# Fitting a Minibinder to Nitrogen Regulatory Protein P-II

This site on nitrogen regulatory protein P-II from Sphingomonadales poses a problem of mixed chemistry. Hydrophobic helical side chains lie among polar groups and charges of both signs, and a binder must cover the former without stranding the latter. All structures and binding effects here are model predictions, not experimental findings.

Target sequence: MVDTVIRKRIEIVIDTPLIPIIINMIKAVDISGWSVIHVDSGGGRDGEWQHDDVTGAAAKSILLAIASDEKAQALVDRIEPILETHRLLLTVGNVQVIRGDKF

Starting binder, 81 residues: MLFELEVFNKYGDLVAVKQSESASEIIEALKDFARKYDDEYDVVLFIVNGKDRDIITFKRPDKAKIEEAIQKVRDALERAQ

The binder presents a β-sheet and its loops to the target. Each step makes several replacements in the parent, the best design so far, so their individual effects can only be inferred.

## The sheet and its edges

Step 1. When phenylalanine 8 to asparagine and threonine 57 to leucine are introduced, predicted binding declines. Leu57 lies against target Pro17, Pro20 and Ile21 but lacks the hydroxyl to hydrogen-bond with the Pro17 backbone. Asn8 still meets Ile21, while binder Asp42 and Val44 lose their packing. The starting design remains the parent.

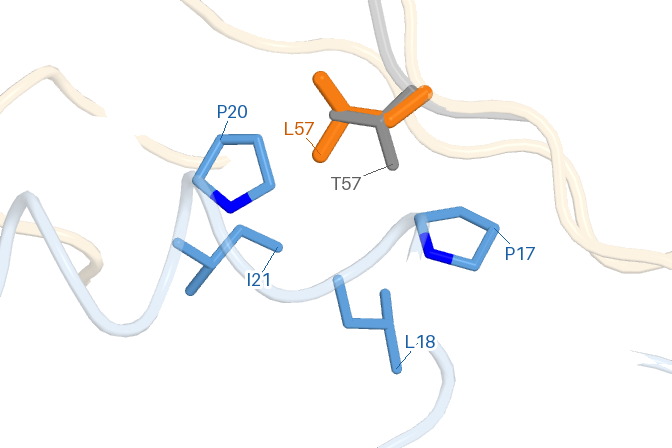
Threonine 57 to leucine beside target Pro17, Leu18, Pro20 and Ile21, with the old side chain gray, the new one orange and the target blue. Here and below, any dashes link polar atoms that lie close in one sampled model; the discussion ignores those that don't recur across predictions.

Step 2. Changing lysine 10 to serine and arginine 53 to asparagine disfavors binding in the model. Arg53, on the fourth strand, forms a salt bridge with target Asp15, which neutral asparagine cannot reproduce. Ser10 makes no steady contact, and the binder shifts position. Neither replacement is kept.

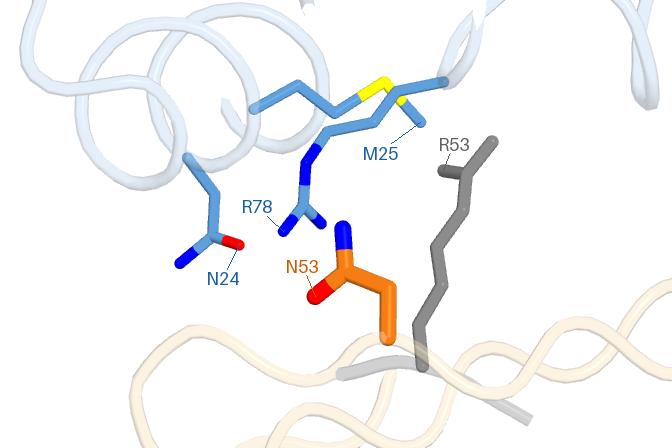
Arginine 53 to asparagine near target Asn24, Met25 and Arg78, with the old binder laid onto the new pose.

Step 3. From what the model says, valine 17 to lysine with asparagine 49 to glutamate likely enhances binding. Neither strand position touches the target steadily before or after, so direct contacts do not explain the gain. Elsewhere, binder Lys51 gains a backbone hydrogen bond to target Arg87, and binder Val44 leaves target Ile21. This variant becomes the parent.

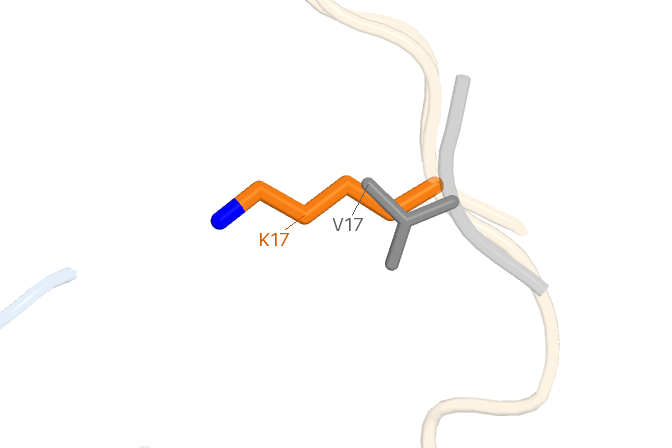
Valine 17 to lysine, with no target residue close enough to draw.

Step 4. In simulations, the variant with asparagine 9 to leucine, arginine 53 to glutamate and isoleucine 55 to tyrosine binds far less favorably than the parent. No reliable complex emerges. Glutamate plausibly repels target Asp15, and tyrosine may crowd the space Ile55 fills against target Asp15, Pro17 and Leu18. The parent stays.

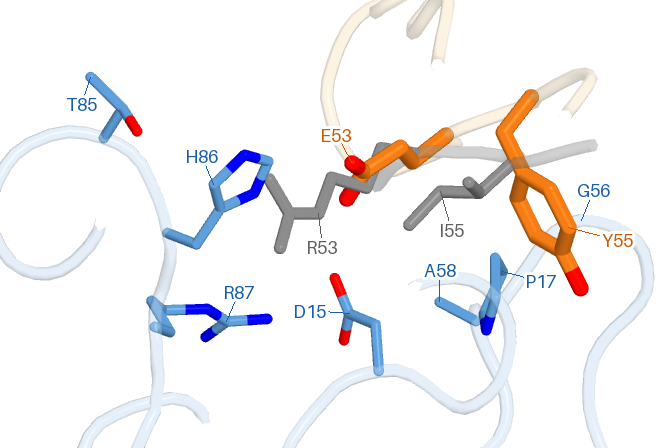
Arginine 53 to glutamate and isoleucine 55 to tyrosine near target Asp15, Pro17, His86 and Arg87.

Step 5. For lysine 10 to leucine, aspartate 42 to serine, lysine 51 to leucine and arginine 53 to leucine, the predicted outcome is a large loss of affinity. The model cannot place this binder with confidence. Leucine cannot supply Arg53's bonds to target Asp15 and His86, and serine may be too short for Asp42's hydrogen bond to target Asn24. All are discarded.

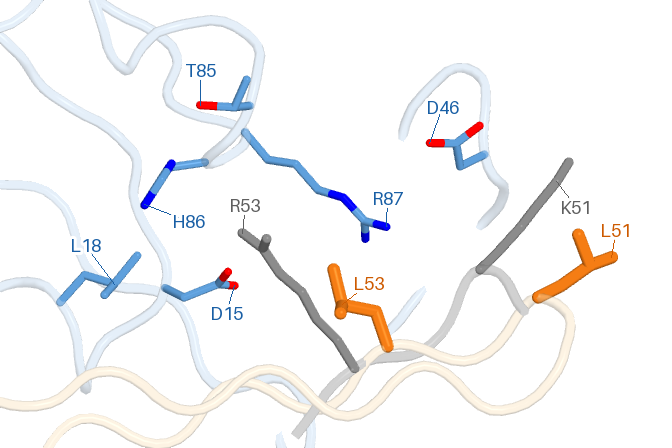
Arginine 53 and lysine 51 to leucine near target Asp15, His86 and Arg87, with the variant laid onto the earlier pose.

## The first strand and its loop

Step 6. With glutamate 6 to methionine and tyrosine 11 to phenylalanine, computed binding goes down sharply. Phe11 preserves the packing on target Ala28 and the backbone hydrogen bond to target Arg78. Met6, however, gives up the hydrogen bond to target His86, making it the likelier cause. Binder Lys51 and Arg53 also lose hydrogen bonds, and the parent stands.

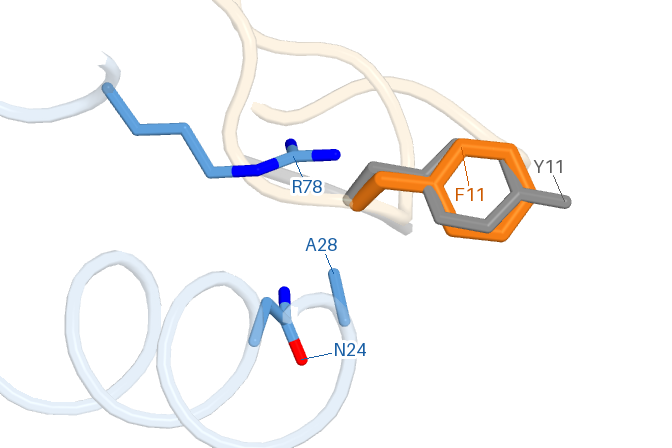
Tyrosine 11 to phenylalanine beside target Asn24, Ala28 and Arg78.

Step 7. When tyrosine 11 to asparagine and arginine 53 to glutamine enter the parent, predicted binding weakens. Asn11 keeps tyrosine's contacts. Gln53 still rests on target Arg87 but loses the links to target Asp15 and His86, suggesting that a neutral amide is a poor substitute for arginine. The pair is dropped.

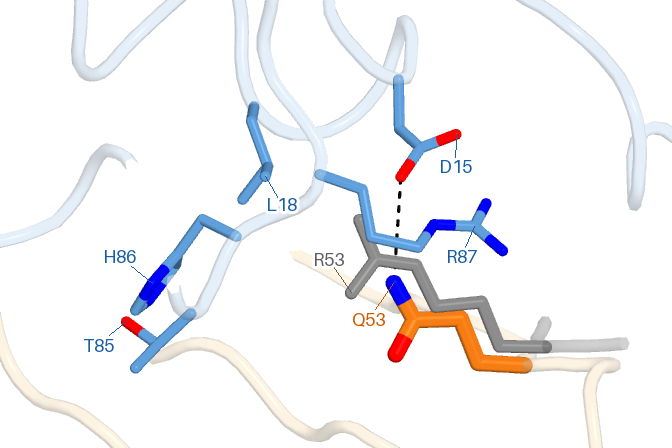
Arginine 53 to glutamine near target Asp15, Thr85, His86 and Arg87.

Step 8. Combining phenylalanine 8 to valine, lysine 10 to glutamine and tyrosine 11 to leucine strongly disfavors modelled binding. All three keep their predecessors' partners, so the contacts explain little. Valine may cover target Ile21 less fully than an aromatic ring does. Binder Asp42 leaves Ile21 as Val44 returns to it. The parent is retained.

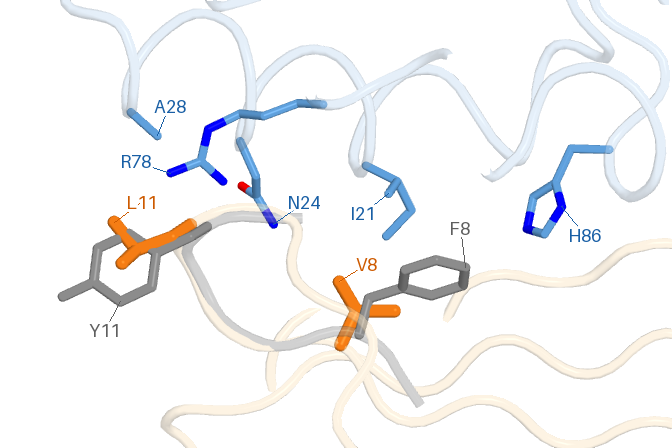
Tyrosine 11 to leucine and phenylalanine 8 to valine near target Ile21, Ala28, Arg78 and His86.

Step 9. According to the model, glutamate 6 to threonine, lysine 10 to serine and tyrosine 11 to leucine likely diminish binding greatly. Thr6 touches target His86 without hydrogen-bonding to it, and Leu11 leaves target Ala28. As in step 6, binder Lys51 and Arg53 lose hydrogen bonds too, hinting that Glu6 steadies this region. Nothing carries forward.

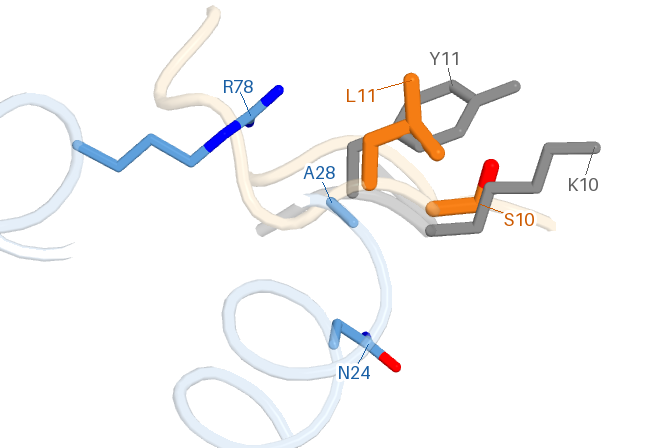
Tyrosine 11 to leucine and lysine 10 to serine near target Asn24, Ala28 and Arg78.

## The middle of the sheet

Step 10. The simulated variant with glutamate 6 to aspartate, phenylalanine 8 to tyrosine, valine 44 to phenylalanine and phenylalanine 46 to glutamine binds far less favorably than the parent. Its placement is uncertain. Aspartate may fall short of target His86, while the third strand presents extra bulk and a polar amide where it covered target Leu18. The set is rejected.

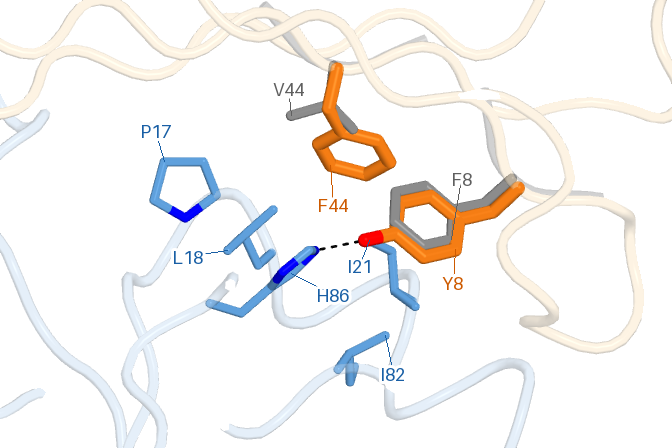
Phenylalanine 8 to tyrosine and valine 44 to phenylalanine near target Leu18, Ile21, Ile82 and His86.

Step 11. For glutamate 6 to histidine, phenylalanine 8 to tyrosine, aspartate 13 to asparagine and isoleucine 55 to tyrosine, the prediction is a steep loss of affinity. No dependable pose is found. Asn13 lacks the charge for the salt bridge with target Arg78, and both tyrosines may fit poorly at closely packed positions. The parent is unchanged.

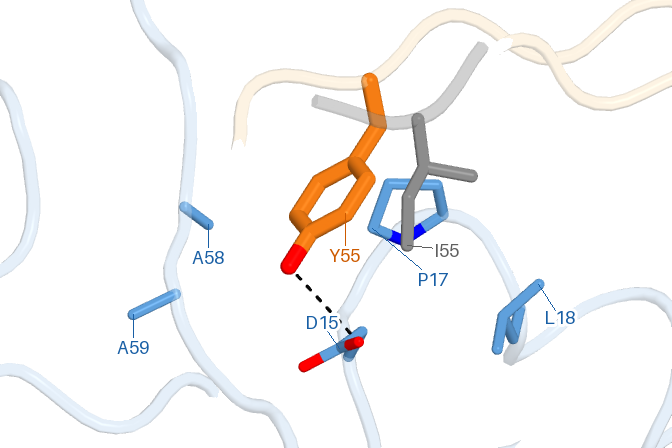
Isoleucine 55 to tyrosine beside target Asp15, Pro17 and Leu18.

Step 12. With phenylalanine 8 to leucine, lysine 10 to arginine and valine 44 to alanine, predicted binding goes far down. Leu8 still meets target Ile21 and Arg10 only grazes target Asn24, but Ala44 no longer reaches target Leu18. Shrinking two hydrophobic side chains probably loosens the packing. These replacements are set aside.

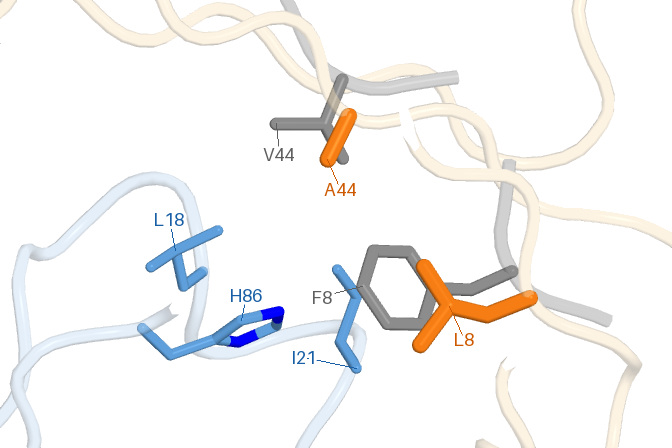
Phenylalanine 8 to leucine and valine 44 to alanine near target Leu18, Ile21 and His86.

Step 13. When glutamate 4 to isoleucine, leucine 30 to isoleucine, aspartate 32 to glutamate and phenylalanine 46 to leucine are introduced, predicted binding improves. Ile4 newly packs against target Thr85, while Leu46 withdraws from target Leu18 and only brushes Thr85 and His86. The two helix replacements make no steady contact.

Binder Phe8 now also reaches target Ile82, and binder Lys17 and Arg53 hydrogen-bond to Thr85, the latter through the target's backbone. Arg53 gives up target Asp15 and His86, so its salt bridge appears dispensable here. A closer fit around Thr85 may account for the gain. This is the new parent.

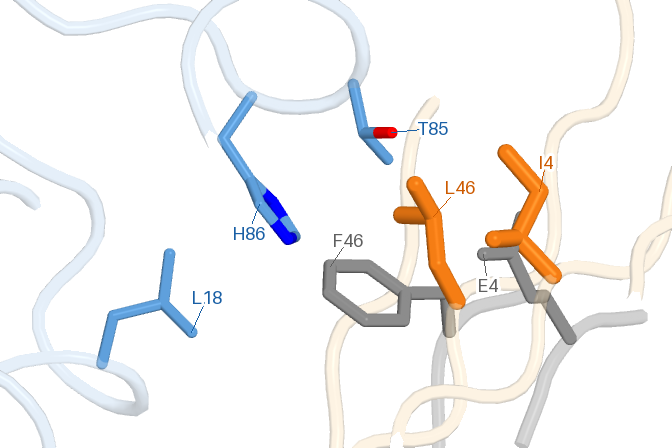
Phenylalanine 46 to leucine and glutamate 4 to isoleucine near target Leu18, Thr85 and His86.

## The fourth strand

Step 14. Together, serine 20 to threonine, threonine 57 to serine and proline 61 to serine favor binding in the model. Only position 57 contacts the target. Serine keeps the hydrogen bond to the backbone of target Pro17 and now also packs against that residue, perhaps because losing a methyl group allows a closer approach. All three carry forward.

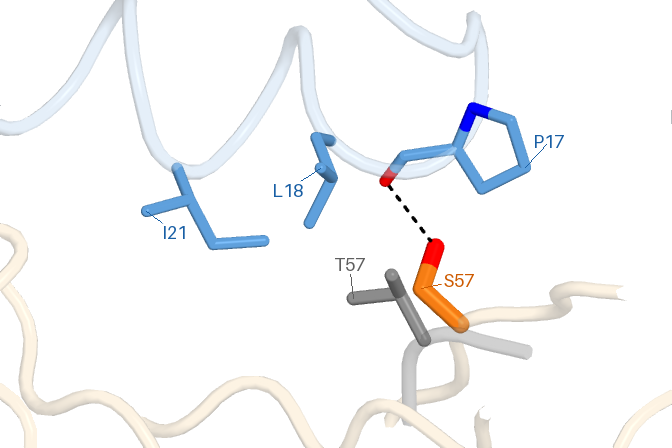
Threonine 57 to serine beside target Pro17, Leu18 and Ile21.

Step 15. The model suggests that glutamate 6 to serine, phenylalanine 8 to leucine and serine 57 to isoleucine greatly diminish binding. It settles on no credible arrangement. Ile57 has no hydroxyl for target Pro17, Ser6 probably cannot reach target His86, and Leu8 offers less surface to target Ile21 and Ile82. The parent stays.

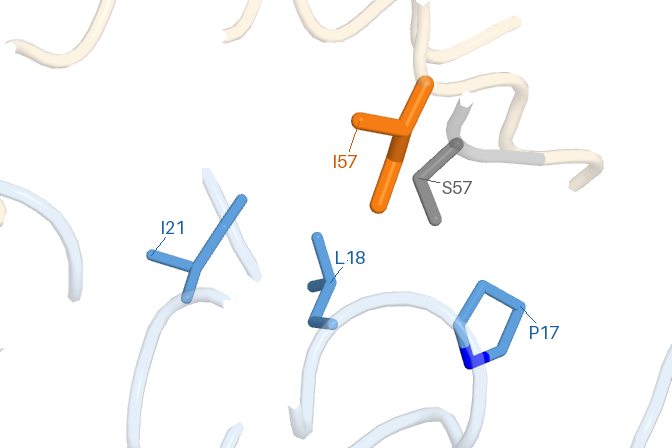
Serine 57 to isoleucine beside target Pro17, Leu18 and Ile21.

Step 16. In simulations, the variant with aspartate 54 to glutamate, isoleucine 55 to glycine and lysine 72 to tyrosine binds much less favorably than the parent. Positions 54 and 72 have no steady target contact. Gly55 is the likely cause, since it abandons target Asp15 and Leu18, scarcely meets Pro17 and may destabilize the strand. None is kept.

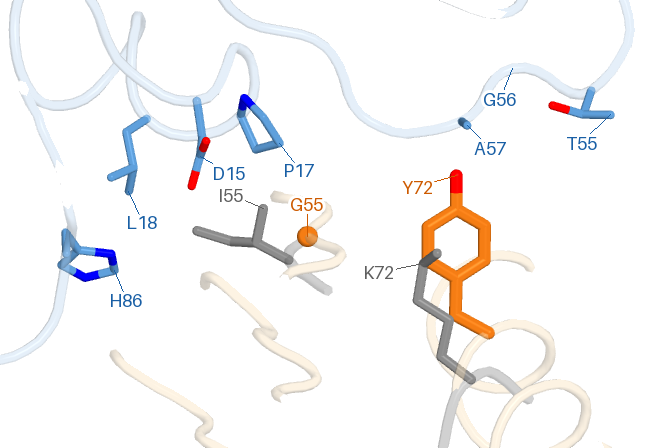
Isoleucine 55 to glycine and lysine 72 to tyrosine, with target Asp15, Pro17, Leu18 and His86.

## Around the target's Ile21 and Asn24

Step 17. For glycine 12 to alanine, aspartate 42 to asparagine and glutamate 68 to tyrosine, the predicted outcome is a loss of affinity. Asn42 stays on target Ile21 but loses the hydrogen bond to Asn24. Ala12 adds packing on target Asn24 and Met25, yet binder Tyr11 leaves target Ala28. Tyr68 makes no steady contact. The parent stands.

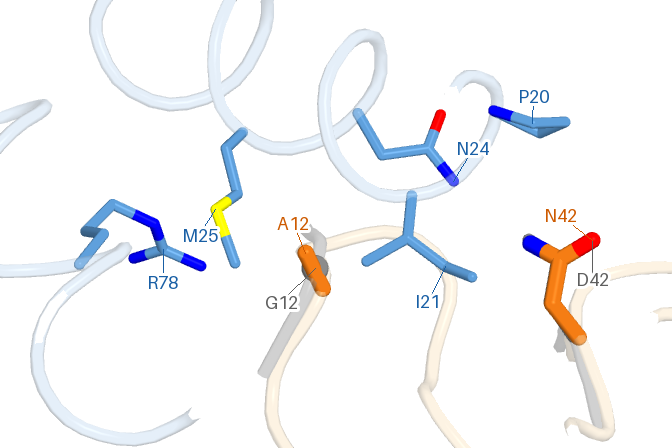
Glycine 12 to alanine and aspartate 42 to asparagine near target Ile21, Asn24 and Met25.

Step 18. With glycine 12 to valine, leucine 46 to serine and aspartate 54 to tryptophan, computed binding drops steeply. Val12 presses on target Ile21, Asn24, Met25 and Ile82, while binder Phe8 loses Ile82 and Tyr11 again loses target Ala28. A side chain here may wedge the loop away. Ser46 only skims target His86, and Trp54 has no steady partner. The variant is dropped.

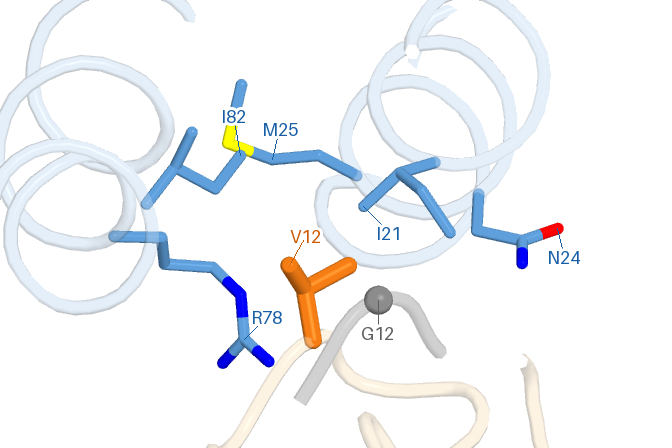
Glycine 12 to valine among target Ile21, Asn24, Met25 and Ile82.

Step 19. When phenylalanine 8 to glutamate, aspartate 42 to glutamine, isoleucine 56 to valine and lysine 72 to glutamine are introduced, predicted binding declines sharply. The model gives no trustworthy complex. Glu8 would put a charge against hydrophobic target Ile21 and Ile82, and Gln42 may miss the hydrogen bond to target Asn24. The parent is retained.

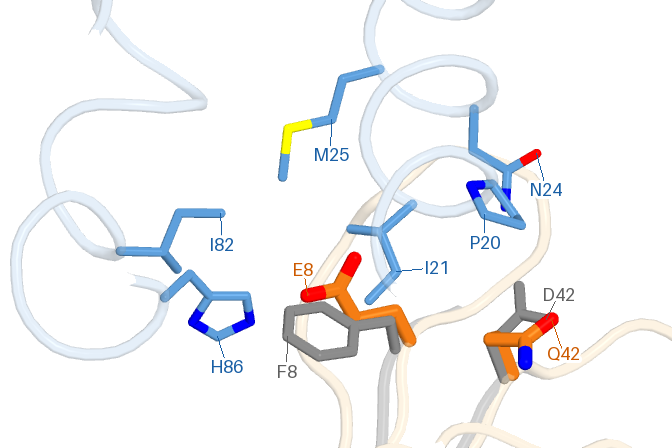
Phenylalanine 8 to glutamate and aspartate 42 to glutamine near target Ile21, Asn24 and Ile82.

## The whole interface

The best design comes from step 14 and carries the replacements of steps 3, 13 and 14. It is predicted to bind far better than the start, with a confidently modelled interface.

Final binder: MLFILEVFNKYGDLVAKKQTESASEIIEAIKEFARKYDDEYDVVLLIVEGKDRDIISFKRSDKAKIEEAIQKVRDALERAQ

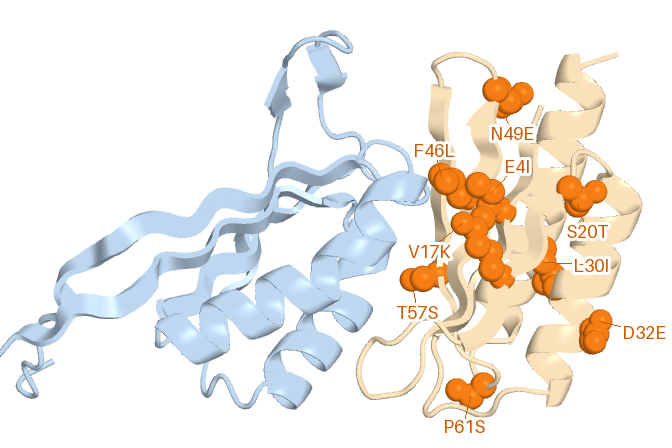
The final complex, with the target pale blue, the binder pale orange and side chains that differ from the start as orange spheres.

The predictions favor a closely fitted hydrophobic center: binder Phe8 on target Ile21 and Ile82, Val44 on target Leu18, and Ile55 on target Asp15, Pro17 and Leu18. Binder Ile4 extends this surface to target Thr85.

Around it, they favor polar side chains of the right reach. Binder Glu6 bonds to target His86, Asp42 to target Asn24 and Asp13 to target Arg78, while binder Lys17 and Arg53 meet target Thr85. Position 57 suits a small hydroxyl side chain facing the target's Pro17 backbone. In the loop, Tyr11 covers target Ala28 and makes a backbone hydrogen bond to Arg78, and Gly12 appears to leave needed room.

The predictions argue against replacing binder Glu6, Phe8, Asp42 or Arg53, resizing Val44 or Ile55, enlarging Gly12, or putting a bulky hydrophobic residue at position 57. Because these changes were never made singly, the patterns that recur across steps deserve the most weight.